# Designing a nanobody against an RsbRD N-terminal domain protein

The target is an RsbT co-antagonist protein RsbRD N-terminal domain-containing protein from Chlorobiaceae, possibly just one domain of it. The site of interest lies on a mostly helical surface that mixes hydrophobic and charged side chains.

Target sequence: MSTVEHLKAELLSIWMKRIESLENGESEQSYDTIAENLIKRITAEEPGFSSSEFYESNFEEYNPNMENNGH

The binder is a 121-residue nanobody with three binding loops, CDR1, CDR2 and CDR3.

Starting sequence: QVQLVESGGGLVQAGGSLRLSCAASGFTFRIIRMHWYRQAPGKEREWVAAISKRTGNTHYADSVKGRFTISRDNAKNTVYLQMNSLKPEDTAVYYCNVLALLSWNKTAHYWGQGTQVTVSS

Backbone model:
């Protein structure tokens, strides 16, 4: 696994934890700082990296309600 | 276009029950939590209950704990508030609220129009 692939995996993990904080009504701000740092480091390896496209590709396809509804 | 439509309000005697519904439509973003708020005449809007969309975990204001139950029907994209043992102080306009995640770092709250609940002594 390349260095950038490890950074992307870590970013997905941080974003999931951030979502869980929002679900529980807890503060998400510490995860924002970590995610911003990871995005900067990924962009250093891939100058065209789009965090919005990466988020959409990985989180809009994963919808817990669709899995819970069996559809 | 996002819409939240509350229903189920009305006039009820103290000690009675009502069930509120909030139908959500037009959401293209991940819904994180759904809430009920209420606003009595001359008072600020106050939070009543919350439910996590994914986990179903619930939270309640102390003033309603044990009397009100929030629930969700994912197939109908609808949230409910079962209100039991109603008191005159529960008289308010009840509002549905949805917290949505628009991007990894951007959230928004969406509000319904409200439904009136009146509890007579």
């Amino acid at each position: 696994m390349s260095t950038v692939e490890h950074l992307k995996a870590e970013l997905l993990s941080i974003w999931m934890k951030r979502i869980e904080s929002l679900e529980n009504g807890e503060s998400e701000q510490s995860y924002d700082t970590i995610a911003e740092n990871l995005i900067k480091r990924i962009t250093a390896e891939e100058p065209g990296f789009s965090s919005s496209e990466f988020y959409e590709s990985n989180f809009e396809e994963y919808n817990p309600n669709m899995e819970n509804n069996g559809h | 276009q996002v819409q939240l439509v509350e229903s189920g309000g009305g006039l009820v005697q103290a000690g009675g029950s009502l069930r509120l519904s909030c139908a959500a439509s037009g959401f293209t973003f991940r819904i994180i939590r759904m809430h009920w708020y209420r606003q009595a005449p001359g008072k600020e809007r106050e939070w009543v209950a919350a439910i996590s969309k994914r986990t179903g975990n619930t939270h309640y204001a102390d003033s309603v704990k044990g009397r009100f139950t929030i629930s969700r029907d994912n197939a109908k994209n609808t949230v409910y508030l079962q209100m039991n043992s109603l008191k005159p102080e529960d008289t308010a306009v009840y509002y549905c609220n949805v917290l949505a995640l628009l991007s990894w770092n951007k959230t928004a709250h969406y509000w319904g129009q409200g439904t009136q609940v009146t509890v007579s002594s």

Residues are numbered sequentially along each chain, without an antibody numbering scheme. Every structure and binding effect here is predicted by computation, and none is measured. Each round alters the running best and is compared with it.

## Round 1: R33K

What happens when lysine replaces Arg33 in CDR1? The substitution is expected to enhance affinity, and it joins the running best. Arg33 hydrogen-bonds to the backbone of target Leu22 and packs against target Glu23. Lysine keeps the positive charge and the Glu23 contact but gives up the bond, and the binder shifts. Perhaps the new position fits better, since the local contacts alone do not explain the gain.

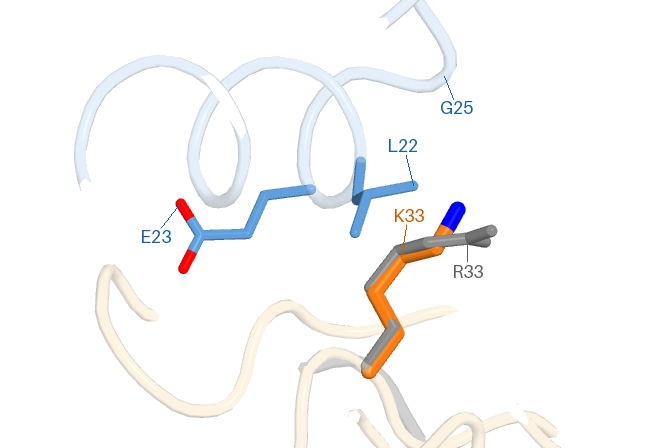
R33K near target Leu22, Glu23 and Gly25, with the old binder laid onto the new pose, the old side chain gray, the new one orange and the target's residues blue. Only one of the repeated predictions is pictured each time, with dashes for its possible hydrogen bonds; the description keeps to bonds found in a majority of the models.

## Round 2: R30Y

How does tyrosine fare in place of Arg30 in CDR1? A large reduction in affinity is expected, so Arg30 stays. Arginine packs against target Ile19, whereas the tyrosine variant has no reliable predicted placement. A rigid ring may not fit where a flexible chain does.

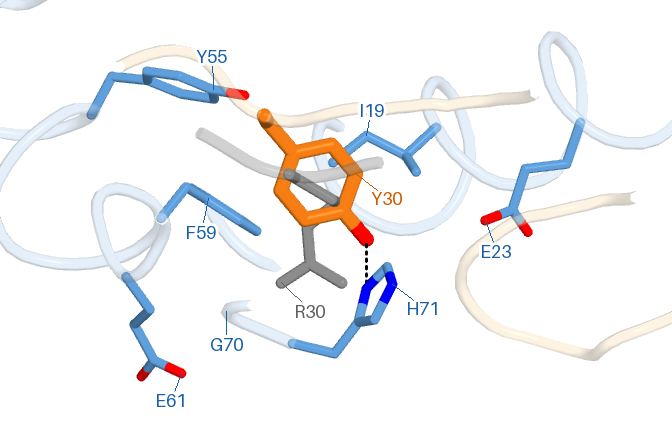
R30Y with target residues including Ile19, Tyr55, Phe59 and Glu61.

## Round 3: L101V

What if Leu101 in CDR3 becomes valine? This is expected to reduce affinity sharply and is discarded. Leucine rests against target Ile19, and with valine the binding arrangement becomes uncertain. Valine is also hydrophobic, but it is shorter and branches beside the backbone, which may spoil the fit.

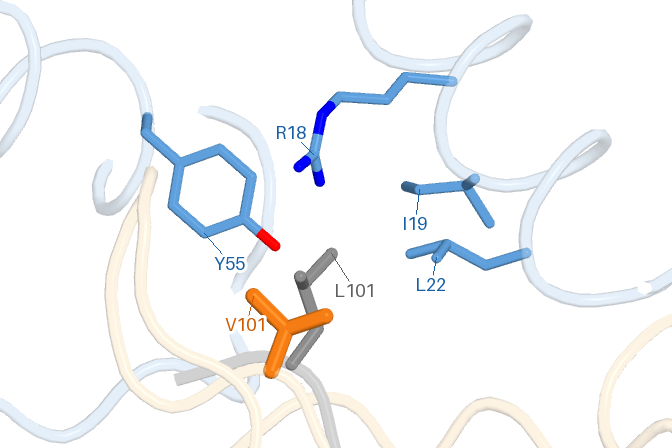
L101V laid onto the earlier design's pose, with target Arg18, Ile19, Leu22 and Tyr55.

## Round 4: R30E

What does reversing the charge of the binder's Arg30 do? Expected affinity falls steeply, and the running best is unchanged. No dependable complex emerges to show what replaces the contact with target Ile19. A carboxylate plausibly suits neither that hydrophobic side chain nor the nearby target Glu61.

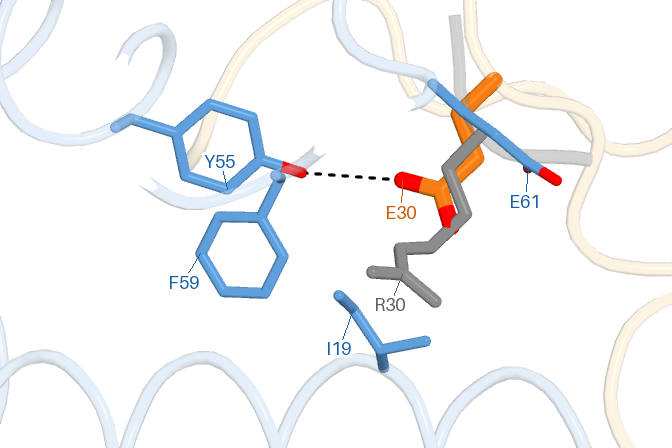
R30E with target Ile19, Tyr55, Phe59 and Glu61.

## Round 5: R30L, S52P and S103A

What comes of putting leucine at 30 in CDR1, proline at 52 in CDR2 and alanine at 103 in CDR3? Together they are expected to enhance affinity, and all three are carried forward.

The binder repositions, with Leu30 taking over arginine's packing against target Ile19. Pro52 sits against target Glu23, which serine only grazes, while Ala103 brushes target Tyr55 as lightly as its predecessor. Better nonpolar packing is a plausible cause, but no single substitution can take the credit.

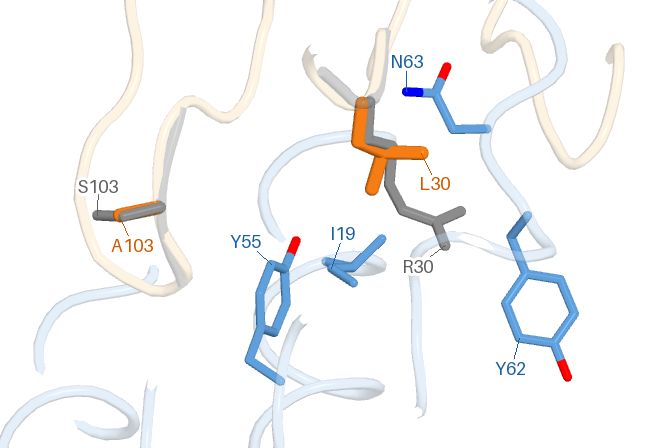
R30L and S103A with target Ile19, Tyr55, Tyr62 and Asn63, the old binder laid onto the new pose.

## Round 6: F27H

Does it matter if Phe27 in CDR1 becomes histidine? Affinity is expected to stay about level, so Phe27 remains. Neither ring makes lasting contact with the target, which may explain the indifference. The binder's Lys33 gains a hydrogen bond to the backbone of target Glu23, without evident benefit.

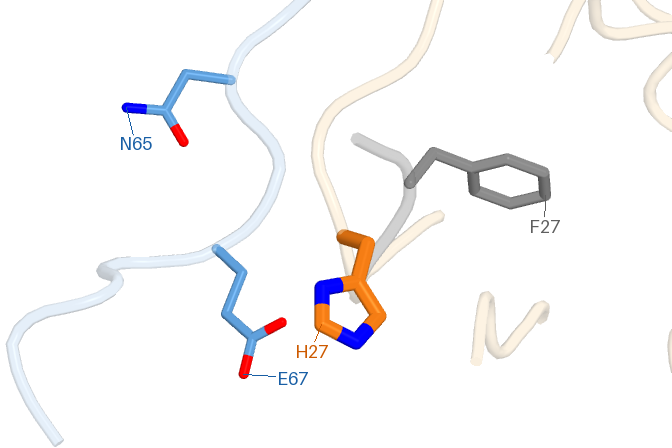
F27H with target Asn65 and Glu67.

## Round 7: T28R

What follows when arginine replaces Thr28 in CDR1? Enhanced affinity is expected, and this variant becomes the running best. Threonine only skims target Asn63, whereas arginine packs against target Glu60 and Tyr62.

The neighbors engage too. The binder's Gly26 and Phe27 form backbone-to-backbone hydrogen bonds with target Asn63, and its framework residue Ser25 bonds to target Asn65. The long side chain may help align CDR1 with this stretch near the target's C-terminus, apparently outweighing a lost salt bridge between binder Arg54 and target Glu20.

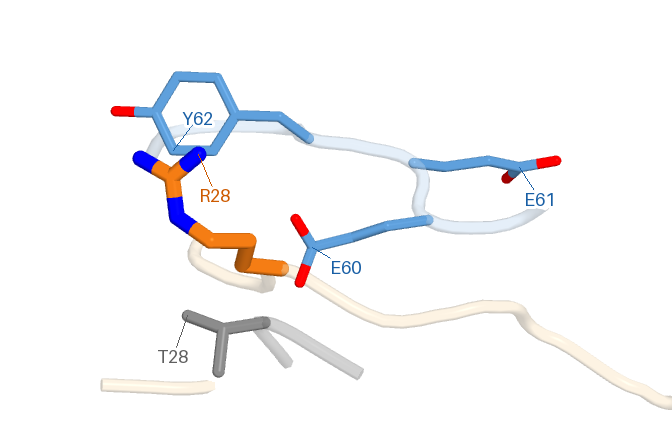
T28R with target Glu60, Glu61 and Tyr62.

## Round 8: F27W, R28I and I31V

How does CDR1 respond to tryptophan at 27, isoleucine at 28 and valine at 31? The combination is expected to reduce affinity and is dropped.

Trp27 lies against target Glu60 instead of bonding to Asn63. Ile28 loses arginine's packing and only grazes target Glu61, as does Val31, where isoleucine makes no steady contact. The hydrogen bonds from binder Ser25, Gly26 and Leu101 vanish. Gains elsewhere, including the restored Arg54 bridge to target Glu20, seem not to compensate.

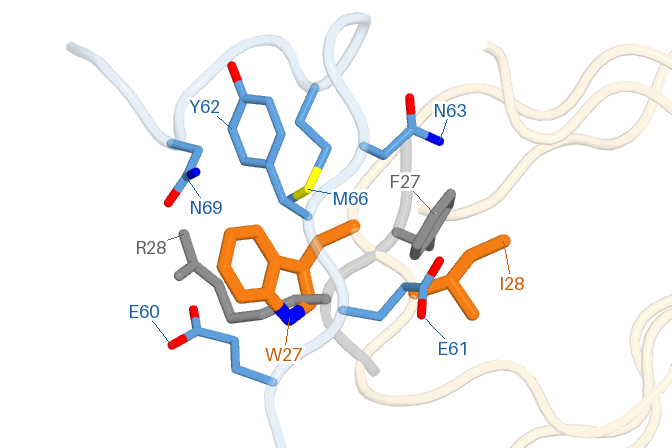
F27W and R28I with target residues including Glu60, Glu61, Tyr62 and Asn63.

## Round 9: R28K, K53G and L101I

What about lysine at 28, glycine at 53 in CDR2 and isoleucine at 101? These are expected to reduce affinity greatly, and none is kept.

Lys28 leaves target Glu60 and Tyr62 for a salt bridge with Glu56. Glycine removes the salt bridge from binder Lys53 to target Glu61. Ile101 still touches target Leu22 and Tyr55 but lacks leucine's packing on Ile19 and its backbone bond to Tyr55. The binder moves and the bonds from its residues 25 to 27 break, so this round cannot apportion the blame.

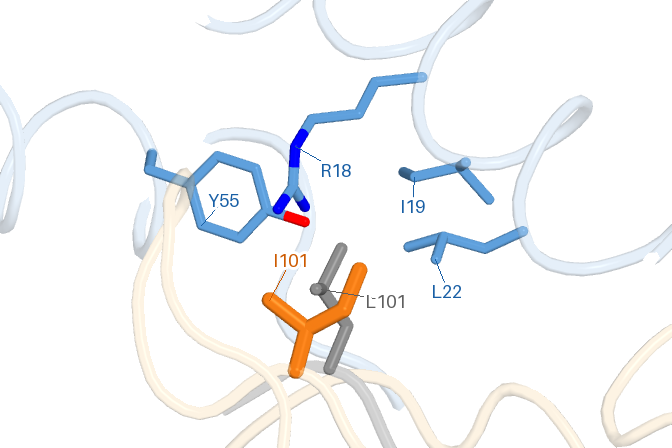
L101I with target Arg18, Ile19, Leu22 and Tyr55.

## Round 10: R28M, L102I and A103L

What happens with methionine at 28, plus isoleucine at 102 and leucine at 103 in CDR3? Expected affinity declines, leaving the running best in place.

Met28 packs against target Met66 instead of Glu60 and Tyr62, and the bonds to target Asn63 and Asn65 from binder residues 25 to 27 are lost. Ile102 gives up leucine's faint touch on target Tyr55. Leu103, though larger than alanine, only brushes target Ser52 and Tyr55. The disturbed CDR1 pairing is a plausible cause, although no substitution is isolated.

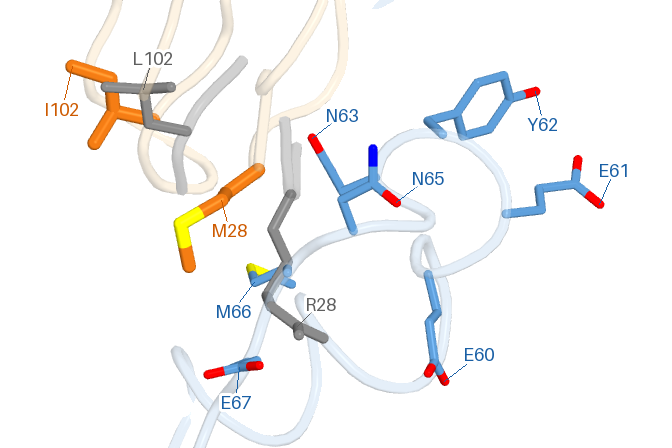
R28M and L102I with target residues including Glu60, Tyr62, Asn63 and Met66.

## Round 11: K53N, R54M and W104R

What if CDR2 takes asparagine at 53 and methionine at 54, while CDR3 takes arginine at 104? The set is expected to reduce affinity severely and is left behind. The variant cannot be placed on the target with confidence.

In the running best, Lys53 and Arg54 form salt bridges with target Glu61 and Glu23, which neutral side chains cannot do. Trp104 nestles among target Trp15, Arg18, Asp32, Ala35, Glu36, Ile39 and Tyr55, where arginine would be a poor mimic of its broad ring. Any of these changes could contribute.

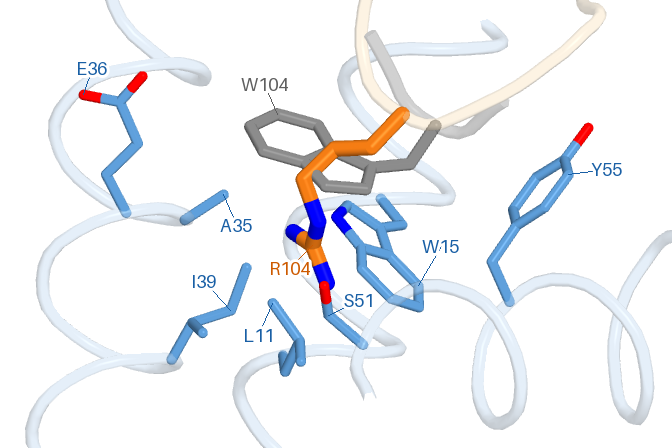
W104R laid onto the earlier design's pose, with target residues including Trp15, Ala35, Glu36, Ile39 and Tyr55.

## Round 12: L101Y

How does tyrosine serve at position 101 of CDR3? A steep loss of affinity is expected, so leucine stays. Leu101 fits among target Ile19, Leu22 and Tyr55, while the tyrosine variant yields no trustworthy complex. With both a smaller and a larger residue faring badly, the spot seems selective for shape.

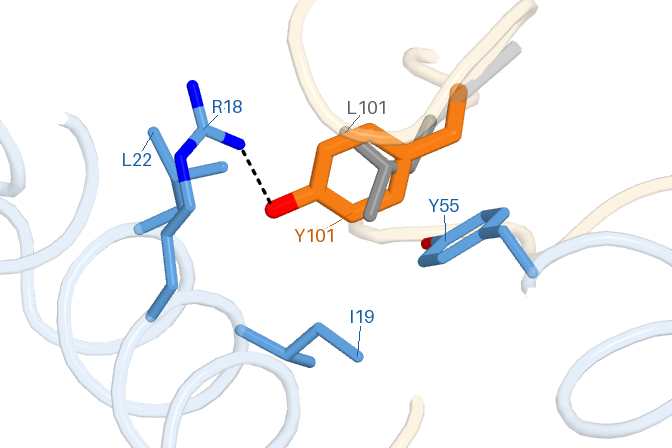
L101Y with target Arg18, Ile19, Leu22 and Tyr55.

## Round 13: R28T, F29R and R54L

What results from threonine at 28 and arginine at 29 in CDR1, with leucine at 54 in CDR2? Expected affinity is far lower, and the variant is set aside.

Thr28 makes no lasting contact where arginine meets target Glu60 and Tyr62. Arg29 trades phenylalanine's backbone bond with target Glu61 for a salt bridge to Glu56. Leu54 packs against target Glu23 and Asn65 and bonds to Glu23 through its backbone, but loses the salt bridge. The binder shifts and its residues 25 to 27 lose their bonds, which the new contacts apparently cannot offset.

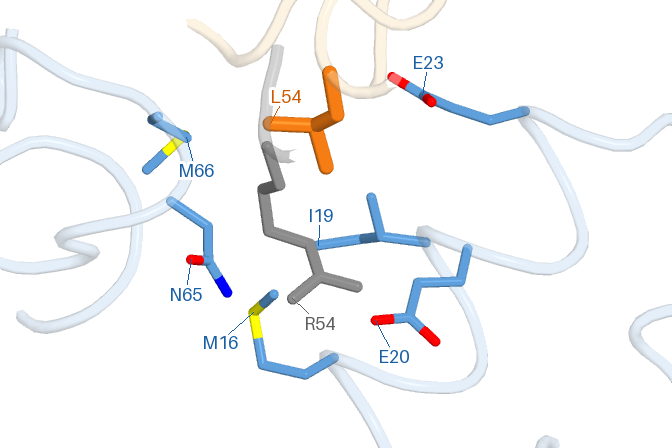
R54L with target residues including Ile19, Glu20, Glu23 and Asn65.

## Round 14: A108P

What does proline do in place of Ala108 in CDR3? It is expected to reduce affinity greatly and is not adopted. Neither residue steadily touches the target, yet the binder moves. Its Leu30 gains packing on target Tyr62 and Asn63, while its residues 25 to 27 lose their hydrogen bonds. Proline restricts the backbone and lacks an amide hydrogen, so it may act indirectly by reshaping CDR3.

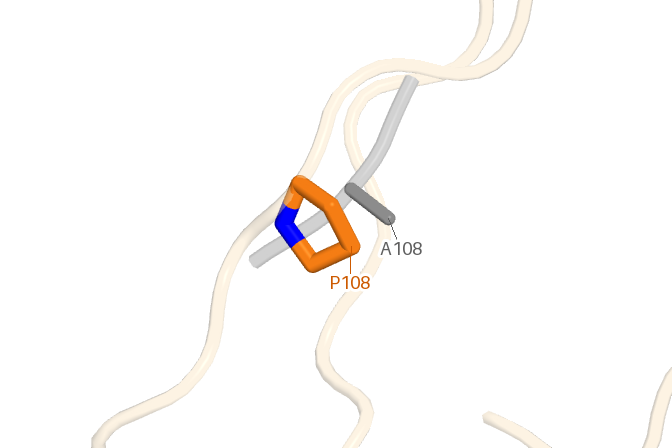
A108P, with no target residue close enough to be drawn.

## Round 15: L30G

What if Leu30 in CDR1 becomes glycine? Expected affinity drops sharply, and leucine is retained. Leucine packs against target Ile19 and Glu61, whereas glycine merely grazes Tyr62. The binder shifts, its Arg28 and Phe29 reach target Glu56, and its Ser25 and Gly26 lose their bonds. Removing the side chain probably both leaves a gap and loosens the loop.

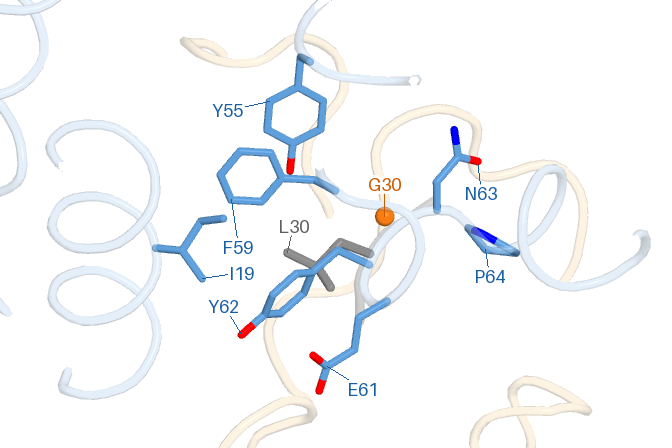
L30G with target residues including Ile19, Glu61, Tyr62 and Asn63.

## Round 16: K53R

How do lysine and arginine compare at position 53 in CDR2? Arginine is expected to reduce affinity, so lysine remains. Lys53 forms a salt bridge with target Glu61, but Arg53 lies against target Pro64 instead. The binder repositions, regaining the Arg54 bridge to target Glu20 while losing the bonds from its residues 25 to 27. Geometry appears to matter here as well as charge.

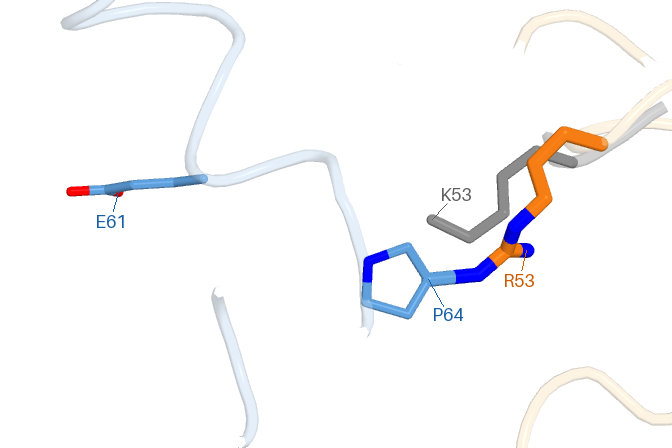
K53R with target Glu61 and Pro64.

## Round 17: L101I

What does isoleucine do at position 101 of CDR3 on its own? It is expected to reduce affinity greatly and is discarded. As in round 9, it keeps contact with target Leu22 and Tyr55 but loses Ile19 and the backbone bond to Tyr55. The binder's Trp104 also loses its packing on target Arg18, and its Pro52 parts from target Glu23. Like valine, isoleucine branches beside the backbone, a shape this spot seems to accept poorly. This substitution alone could account for much of the loss in round 9.

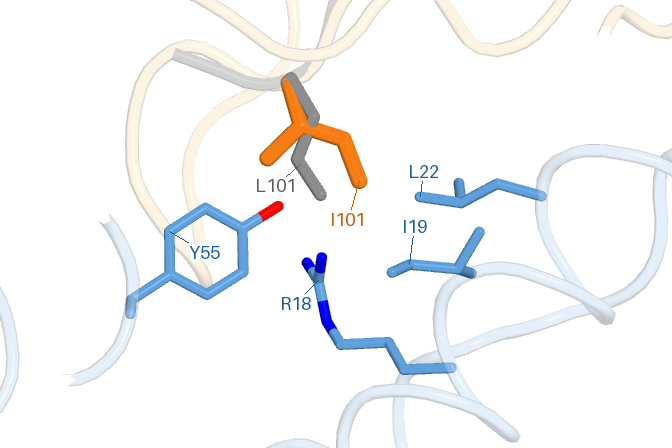
L101I with target Arg18, Ile19, Leu22 and Tyr55.

## The resulting design

The best design overall comes from round 7 and carries T28R, R30L, R33K, S52P and S103A. Its expected affinity is far higher than that of the starting nanobody, although its interface is predicted with only moderate confidence.

Final sequence: QVQLVESGGGLVQAGGSLRLSCAASGFRFLIIKMHWYRQAPGKEREWVAAIPKRTGNTHYADSVKGRFTISRDNAKNTVYLQMNSLKPEDTAVYYCNVLALLAWNKTAHYWGQGTQVTVSS

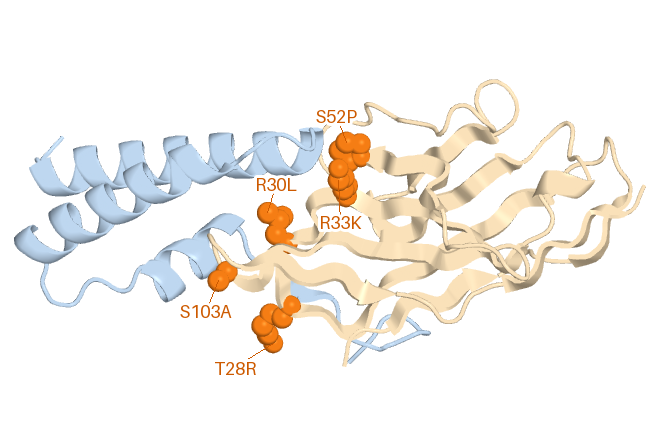
The whole final complex, with the target pale blue, the binder pale orange and the side chains that differ from the start as orange spheres.

## What this target wants from a binder

On the helical surface, the predictions favor hydrophobic side chains of particular shapes. Binder Leu101 fits target Ile19, Leu22 and Tyr55, with Leu30 and Ile32 also covering Ile19. Binder Trp104 makes the broadest contact, around target Trp15, Ile39 and Tyr55, though it is never changed on its own.

Along target Glu60 to Asn65, they favor backbone pairing. Binder Gly26 and Phe27 bond to Asn63, and Phe29 to Glu61, with arginine at 28 apparently supporting the alignment. Most of the weaker variants that can still be placed lose part of this pairing. In CDR2, the favored design offers Lys53 to target Glu61, and Pro52 and Arg54 to target Glu23.

The predictions argue against valine, isoleucine or tyrosine at binder position 101, tyrosine, glutamate or glycine at 30, arginine at 53 and proline at 108. They also give no support to trading the CDR1 pairing for a new salt bridge to target Glu20 or Glu56.